# Side-chain changes in a nanobody against a Thermaceae cytidine deaminase

The site on this cytidine deaminase from Thermaceae poses a mixed chemical problem. A helix presents leucines among acidic and basic side chains, and a neighboring strand offers an aromatic ring, an arginine and backbone groups able to hydrogen-bond. A binder has to cover the nonpolar surface while accommodating the charges around it. All structures and binding effects here are computational predictions, with no experimental measurement behind them.

Target sequence: MPETPQDVLELLQTLLQRAYAPYSRYSVAAVVRSKSGRLYGGVNVENAAYPLSRCAEQSAVLQMVSAGEREIAEVWVMSRGQRPATPCGGCRQVLIEFAPPSLPVHCLSSEGTALHITLGELLPYSFTRSYLEED

Starting nanobody: QVKLQESGGGLVQPGGSLRLSCASSVPVSILFANGWYRQAPGKQRELVAGIDDRDITTYADSVKGRFTISRDDAKNTVFLQMNSLTTEDTAVYYCNAIRQERGPYNIYWGQGTQVTVSS

This is the structural model for those sequences.
């Protein structure tokens, strides 16, 4: 089981305090590392119209893509509490657009528990751009 | 690109106090967050205290009420005030800084300063 780097843990814990979750009180932070090695972060942002809420993973990916990078090498997601939350289904789909199924996804709780899993295990038989290509 | 230098460590008796300083080569006001970590022999490095650019602080349970992190923008320095020290606080103490540079976050570490609590 790979240990999460201490600097990534600090970044996640700092970001976690910035989550906007007034309705569920369920705060989540995410960090993606690009193929070039850079770290991008994000937090969940709830909306009173719940379908408009945005996950932490998407927030981090948007920062990465806005910075001109489109390849994810590693993902950490930290949730408040004792049990690590996994990415929601929509967030798994966001990740697969920019990463292979072998992408490591580290789901962490703020209390130190962890689940280490691949994106392919989280999202088997995913819809990807290859389904839109007919050759 | 950010250099950090810890100072203020040393030998102290149980119940005593120390104040650690972390001098930054860049203004602390441009840093996203600063943290103090410690590593005792044979143990993993652990977060002791953190402070972010909104001055929101966090503390490890083992040091709450005894340690205080602060930063002084005029001195470009982050401090850790350590009171009521015990032998279990003996460790090398490291400061770090997180800087967001046009999107990505970069993280920098100092070299550490030894704190020894013994009678």
């Amino acid at each position: 089981m790979p240990e999460t780097p201490q600097d990534v843990l600090e970044l996640l814990q700092t970001l976690l305090q910035r989550a906007y979750a007034p309705y569920s009180r369920y705060s989540v932070a995410a960090v993606v590392r690009s193929k070039s090695g850079r770290l991008y972060g994000g937090v969940n942002v709830e909306n009173a119209a719940y379908p408009l809420s945005r996950c932490a993973e998407q927030s981090a990916v948007l920062q990465m893509v806005s910075a001109g990078e489109r390849e994810i090498a590693e993902v950490w997601v930290m949730s408040r509490g004792q049990r690590p939350a996994t990415p929601c289904g929509g967030c798994r789909q966001v990740l697969i657009e920019f990463a292979p199924p072998s992408l490591p996804v580290h789901c962490l709780s703020s209390e130190g528990t962890a689940l280490h899993i691949t994106l392919g295990e989280l999202l088997p038989y995913s819809f990807t751009r290859s389904y839109l290509e007919e050759d | 690109q950010v250099k950090l230098q810890e100072s203020g460590g040393g030998l102290v008796q149980p119940g005593g106090s120390l104040r650690l300083s972390c001098a930054s080569s860049v203004p602390v006001s441009i840093l996203f967050a600063n943290g103090w970590y410690r590593q005792a022999p044979g143990k993993q490095r652990e977060l002791v205290a953190g402070i972010d650019d909104r001055d929101i602080t966090t503390y490890a349970d083992s040091v709450k009420g005894r340690f205080t992190i602060s930063r002084d923008d005029a001195k470009n320095t982050v401090f850790l005030q350590m009171n009521s020290l015990t032998t279990e606080d003996t460790a090398v103490y490291y400061c770090n800084a997180i800087r967001q540079e046009r999107g990505p976050y970069n993280i920098y570490w100092g070299q550490g300063t030894q704190v020894t609590v013994s009678s």

Numbering runs sequentially along each chain and follows no antibody scheme. Every change is made in the binder, and each round is compared with the incumbent, the best design up to that point.

## Round 1: D53A and P104W

Binder D53, in CDR2, forms a salt bridge with target R18, while P104, in CDR3, rests against target R38 and Y40. The predicted affinity of the D53A/P104W variant, set against the incumbent, comes out about even, and the starting design stays.

A53 only grazes R18. W104 keeps the proline's partners and reaches target A67, and binder W109 gains a hydrogen bond to target D7. Either the salt bridge is dispensable or the new contacts offset its loss.

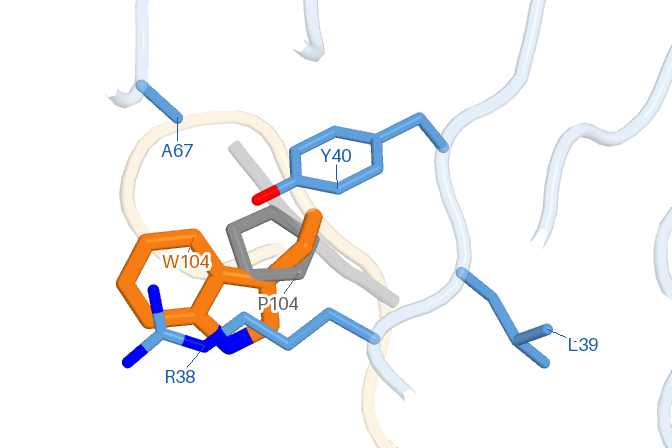
P104W is shown with target R38, L39, Y40 and A67, with the old side chain gray, the new one orange and target residues blue, as in all close-ups. The close-ups each come from a single predicted structure, whose polar contacts are dashed; some don't hold up in repeat predictions, and the text doesn't count them.

## Round 2: Y105K

Binder Y105, in CDR3, lies against target L11, Y40 and G41, and its backbone hydrogen-bonds to that of target L39. Should the binder carry Y105K, its affinity is predicted to fall sharply.

The variant has no reliably modeled binding arrangement. A flexible, charged lysine is probably a poor substitute for a ring in this largely nonpolar spot between helix and strand.

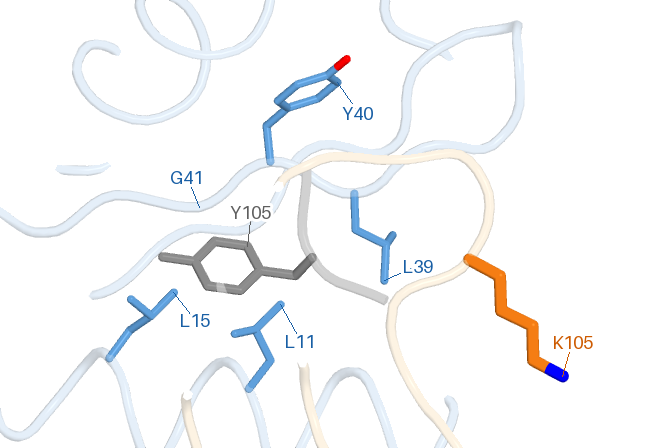
Y105K is laid onto the earlier design's pose, beside target L11, L15, L39, Y40 and G41.

## Round 3: G35F and D52L

Binder G35, in CDR1, brushes target E10, and D52, in CDR2, forms a salt bridge with target R18. If G35F and D52L are introduced, the predicted verdict for binding is impairment.

The complex cannot be modeled with confidence. Crowding by the phenylalanine and loss of the charge pair are both plausible causes, and the round does not separate them.

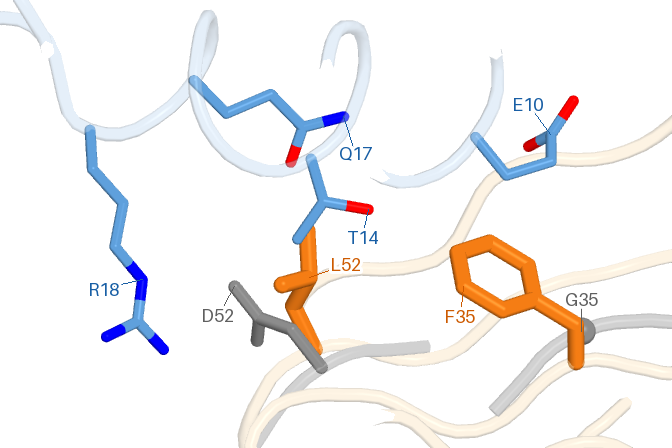
D52L and G35F are shown near target E10, T14, Q17 and R18.

## Round 4: D53W

This change replaces binder D53, a salt-bridge partner of target R18, with tryptophan. Modeling suggests that, upon D53W, the binder loses much of its affinity.

No dependable placement emerges. Since alanine is tolerated here in round 1, albeit alongside another change, the bulk of the indole is a likelier cause than the missing charge alone.

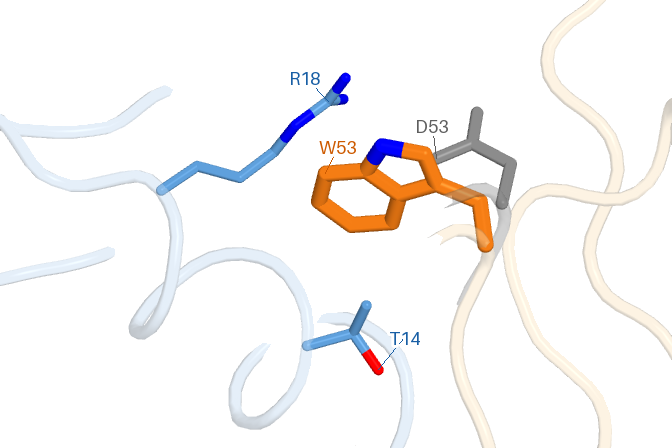
D53W is shown with target T14 and R18.

## Round 5: P104A

Binder P104, which contacts R38 and Y40 on the target's strand, becomes alanine. Versus the incumbent, P104A is predicted to bind better, and it is carried forward.

A104 touches the same residues, so the contacts do not explain the gain. Removing the proline ring may let the backbone settle more comfortably next to binder Y105.

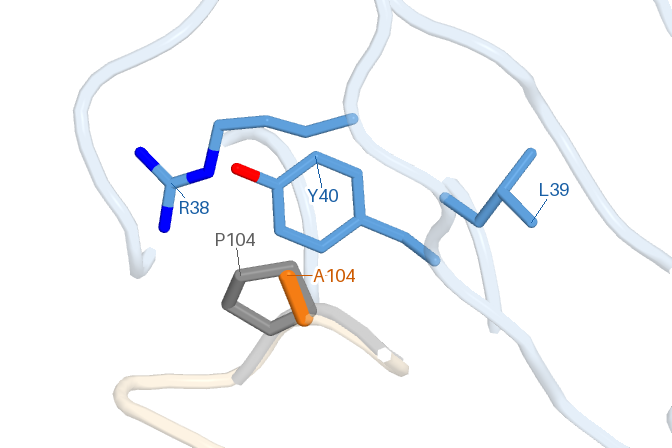
P104A is shown with target R38, L39 and Y40.

## Round 6: T58K, R102N and I107S

Binder T58, in CDR2, skims target Q17. In CDR3, R102 lightly touches target R38 and A67, and I107 sits against target D7. The computed binding verdict for T58K, R102N and I107S together is an improvement, and all three join the incumbent.

K58 forms a salt bridge with target E10 and a hydrogen bond to target Q13, while binder Y37 and N96 lose their hydrogen bonds to E10 and Y37 also stops packing against it. N102 grazes target Y40 and A67, and S107 stays against D7. The new charge pair, one less positive charge near R38 and a polar neighbor for D7 could each help, but none is isolated.

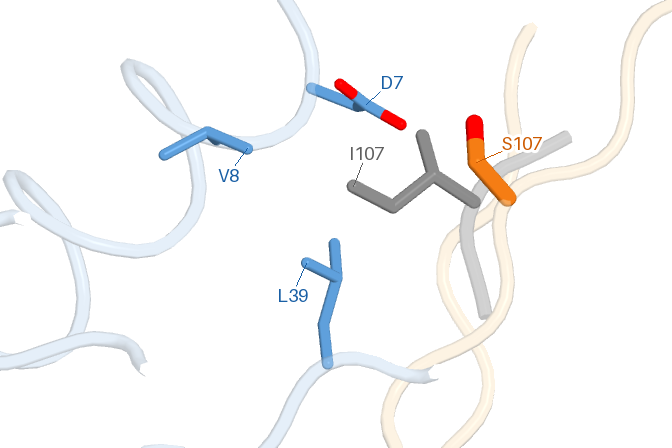
I107S is shown with target D7, V8 and L39.

## Round 7: G103P

Binder G103, in CDR3, makes only glancing contact with target L39, Y40 and Q63. The predicted affinity of the G103P variant comes out far behind that of the incumbent.

P103 makes fuller contact with target Y40, Q63 and A67, so lack of contact is not the evident problem. Proline restricts the backbone and removes its amide hydrogen, which may strain this loop.

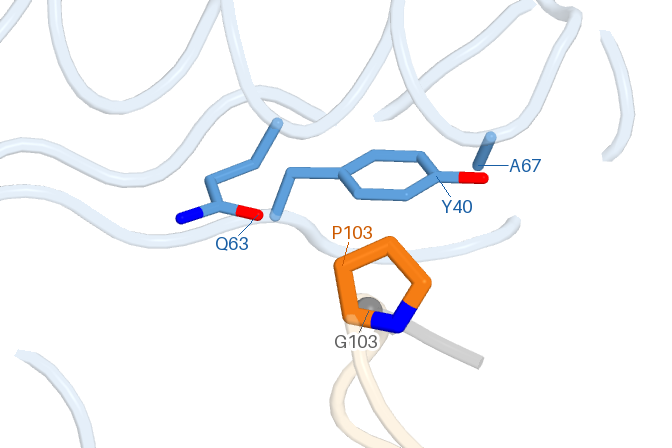
G103P is shown with target Y40, Q63 and A67.

## Round 8: Y105V

Valine replaces binder Y105, the residue that spans target L11, Y40 and G41 and pairs with the backbone of target L39. Should the binder carry Y105V, its affinity is expected to drop steeply.

The model finds no trustworthy way to seat the variant. Valine is nonpolar but probably too short to reach both helix and strand.

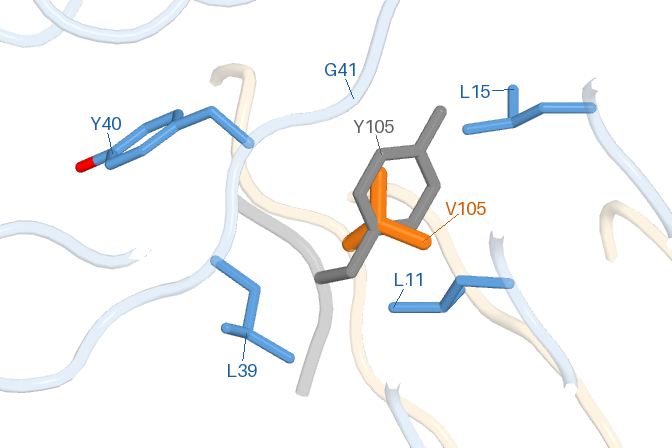
Y105V is shown with target L11, L15, L39, Y40 and G41.

## Round 9: Y105L

Binder Y105, with the same contacts to target L11, L39, Y40 and G41, becomes leucine. If Y105L is introduced, the predicted verdict is severe impairment.

L105 keeps the backbone hydrogen bond to L39 and meets target L11 and L15, but no longer covers Y40 or G41. Binder Y37 regains contact with target E10, whereas binder F32 leaves L11, D52 leaves target T14 and K58 loses its salt bridge. The backbone bond and a hydrophobic side chain appear insufficient without the tyrosine's broad, flat ring.

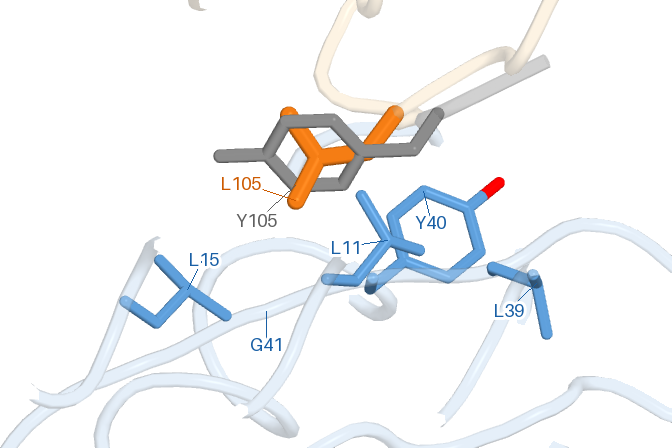
Y105L is shown with target L11, L15, L39, Y40 and G41.

## Round 10: K58R and A104R

Binder K58 engages target E10 and Q13, and A104 lies against target R38 and Y40. Modeling suggests that, upon K58R and A104R, the binder suffers a large loss of affinity.

R58 preserves the salt bridge to E10 and rests against Q13 without the hydrogen bond. R104 keeps the alanine's contacts but brings positive charge close to R38. That repulsion is a plausible cause, although neither change is tested alone.

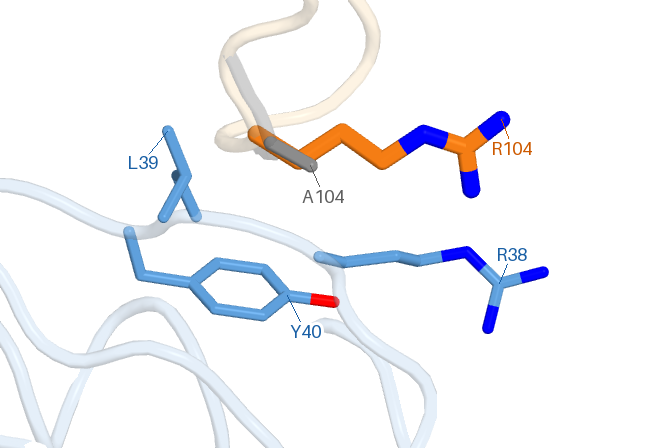
A104R is shown with target R38, L39 and Y40.

## Round 11: F32Y, G103D and Y105N

Binder F32, in CDR1, covers L11, T14, L15 and R18 on the target's helix. G103 skims the target around Y40, and Y105 lies between target L11 and the strand. Versus the incumbent, the variant with F32Y, G103D and Y105N is predicted to bind far worse.

Its position on the target is uncertain. The other substitutions of Y105 make the asparagine a likely contributor, but the effects of F32Y and G103D remain unknown.

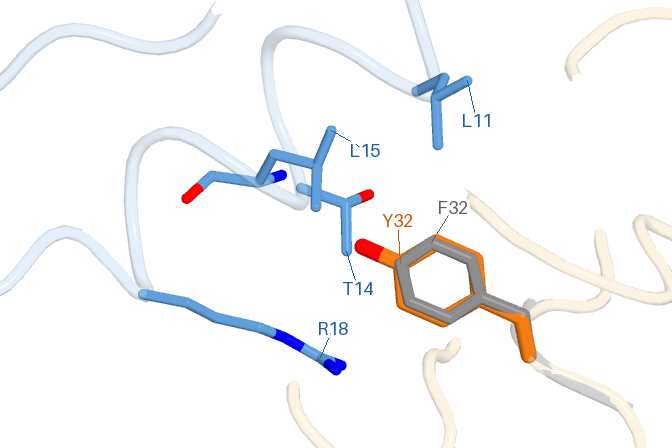
F32Y is laid onto the earlier design's pose, beside target L11, T14, L15 and R18.

## Round 12: D53E

This change lengthens binder D53, which pairs with target R18, by one methylene. The computed verdict for D53E is that binding worsens.

E53 retains the salt bridge, but neighboring binder D52 loses contact with target T14. Together with the alanine and tryptophan variants, this suggests that compactness matters more than charge at position 53.

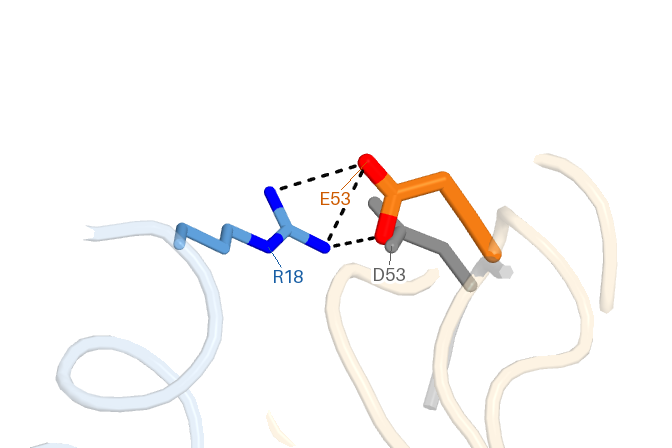
D53E is shown with target R18.

## Round 13: G103Q

Binder G103, in light contact with target L39, Y40 and Q63, becomes glutamine. The predicted affinity of the G103Q variant comes out about level with the incumbent's, and the glycine is kept.

Q103 lies against target Y40, Q63 and A67, just as proline does. The position evidently has room for a side chain, which supports a backbone explanation for round 7, but filling that room brings no clear benefit.

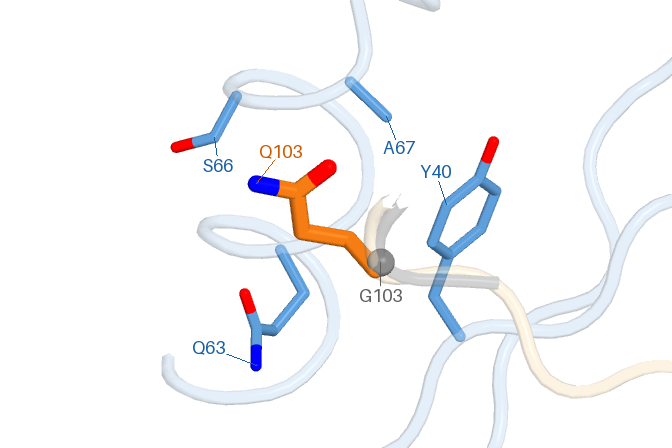
G103Q is shown with target Y40, Q63, S66 and A67.

## Round 14: E101R

Binder E101, in CDR3, has no persistent contact with the target. Should the binder carry E101R, its affinity is predicted to fall.

R101 makes no lasting contact either, though binder K58 loses its hydrogen bond to target Q13. Direct contacts do not account for the result, and the charge reversal may act through loop shape or longer-range electrostatics.

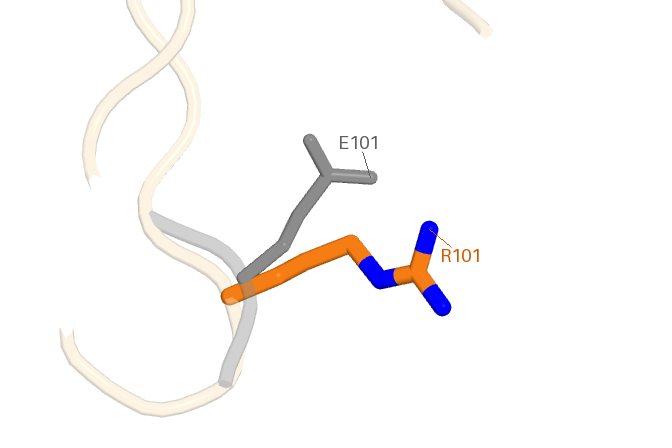
E101R is shown with no target residue close enough to be drawn.

## Round 15: A33L and K58W

Binder A33, in CDR1, has no stable target contact, while K58 forms a salt bridge with target E10 and a hydrogen bond to target Q13. If A33L and K58W are introduced, the predicted verdict is a large improvement, and both are carried forward.

L33 lightly touches target E10, L11 and T14, and W58 hydrogen-bonds to E10. Binder framework residues Y37 and L47 now press against E10, and binder I98 takes over from S107 in packing against target D7. A closer fit around E10 may outweigh the lost salt bridge, but the credit belongs to the pair.

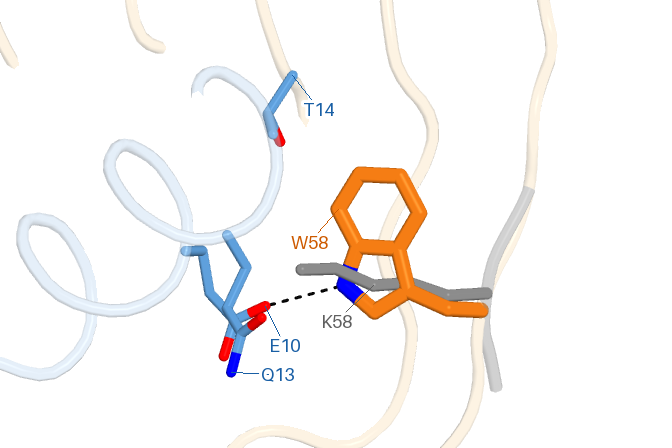
K58W is shown with target E10, Q13 and T14.

## Round 16: F32L, L33T and I56N

Binder F32 covers target L11, T14 and R18, L33 grazes target E10, L11 and T14, and I56, in CDR2, has no consistent contact. Modeling suggests that, upon F32L, L33T and I56N, the binder loses a great deal of affinity.

L32 and T33 each lie against T14 alone, and N56 remains out of contact. Binder W58, I98 and Y105 gain packing with target E10, L11 and L39, respectively, without making up the loss. Thinner nonpolar cover of the helix by CDR1 is a reasonable inference, though no single change can be blamed.

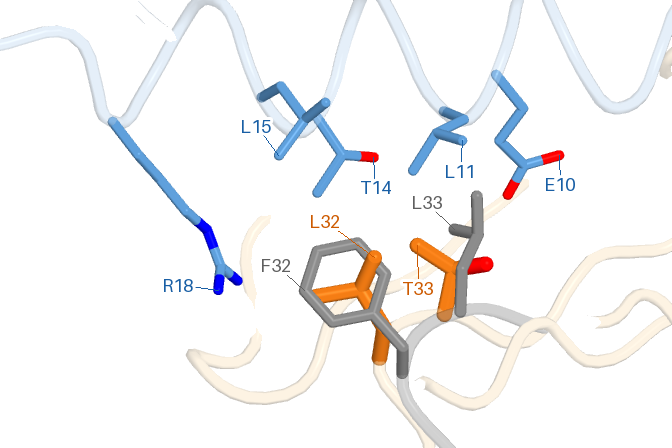
F32L and L33T are shown with target E10, L11, T14, L15 and R18.

## The final design and what the target asks of a binder

The best design overall is that of round 15, which differs from the start by A33L, T58W, R102N, P104A and I107S. Its interface is modeled with confidence, and it is predicted to bind far better than the starting nanobody.

Final sequence: QVKLQESGGGLVQPGGSLRLSCASSVPVSILFLNGWYRQAPGKQRELVAGIDDRDITWYADSVKGRFTISRDDAKNTVFLQMNSLTTEDTAVYYCNAIRQENGAYNSYWGQGTQVTVSS

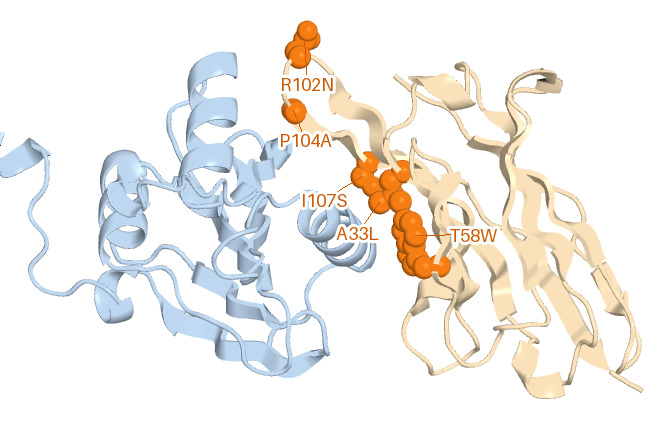
The whole final complex is shown with the target pale blue, the binder pale orange and side chains that differ from the start as orange spheres.

The predictions most clearly favor tyrosine at binder position 105, with its ring against target L11, Y40 and G41 and its backbone paired with target L39. Beside it they favor a small alanine at 104, facing target R38 and Y40, and glycine or glutamine at 103.

Along the target's helix, they favor keeping binder F32 over L11, T14 and R18, and compact aspartates at 52 and 53 next to R18, although the charge at 53 may be dispensable. Target E10 appears best served by hydrogen bonding and close packing, as seen with binder L33 and W58 together, supported by Y37 and L47. Near the start of the helix, binder I98, S107 and W109 meet target D7, and binder Q44 hydrogen-bonds to target E3.

The predictions disfavor lysine or aliphatic replacements at binder position 105, proline at 103, larger side chains at 53 and arginine at 101. On evidence from combined changes only, they also argue against positive charge at 104 near target R38, smaller side chains at 32 and 33, and G35F paired with D52L.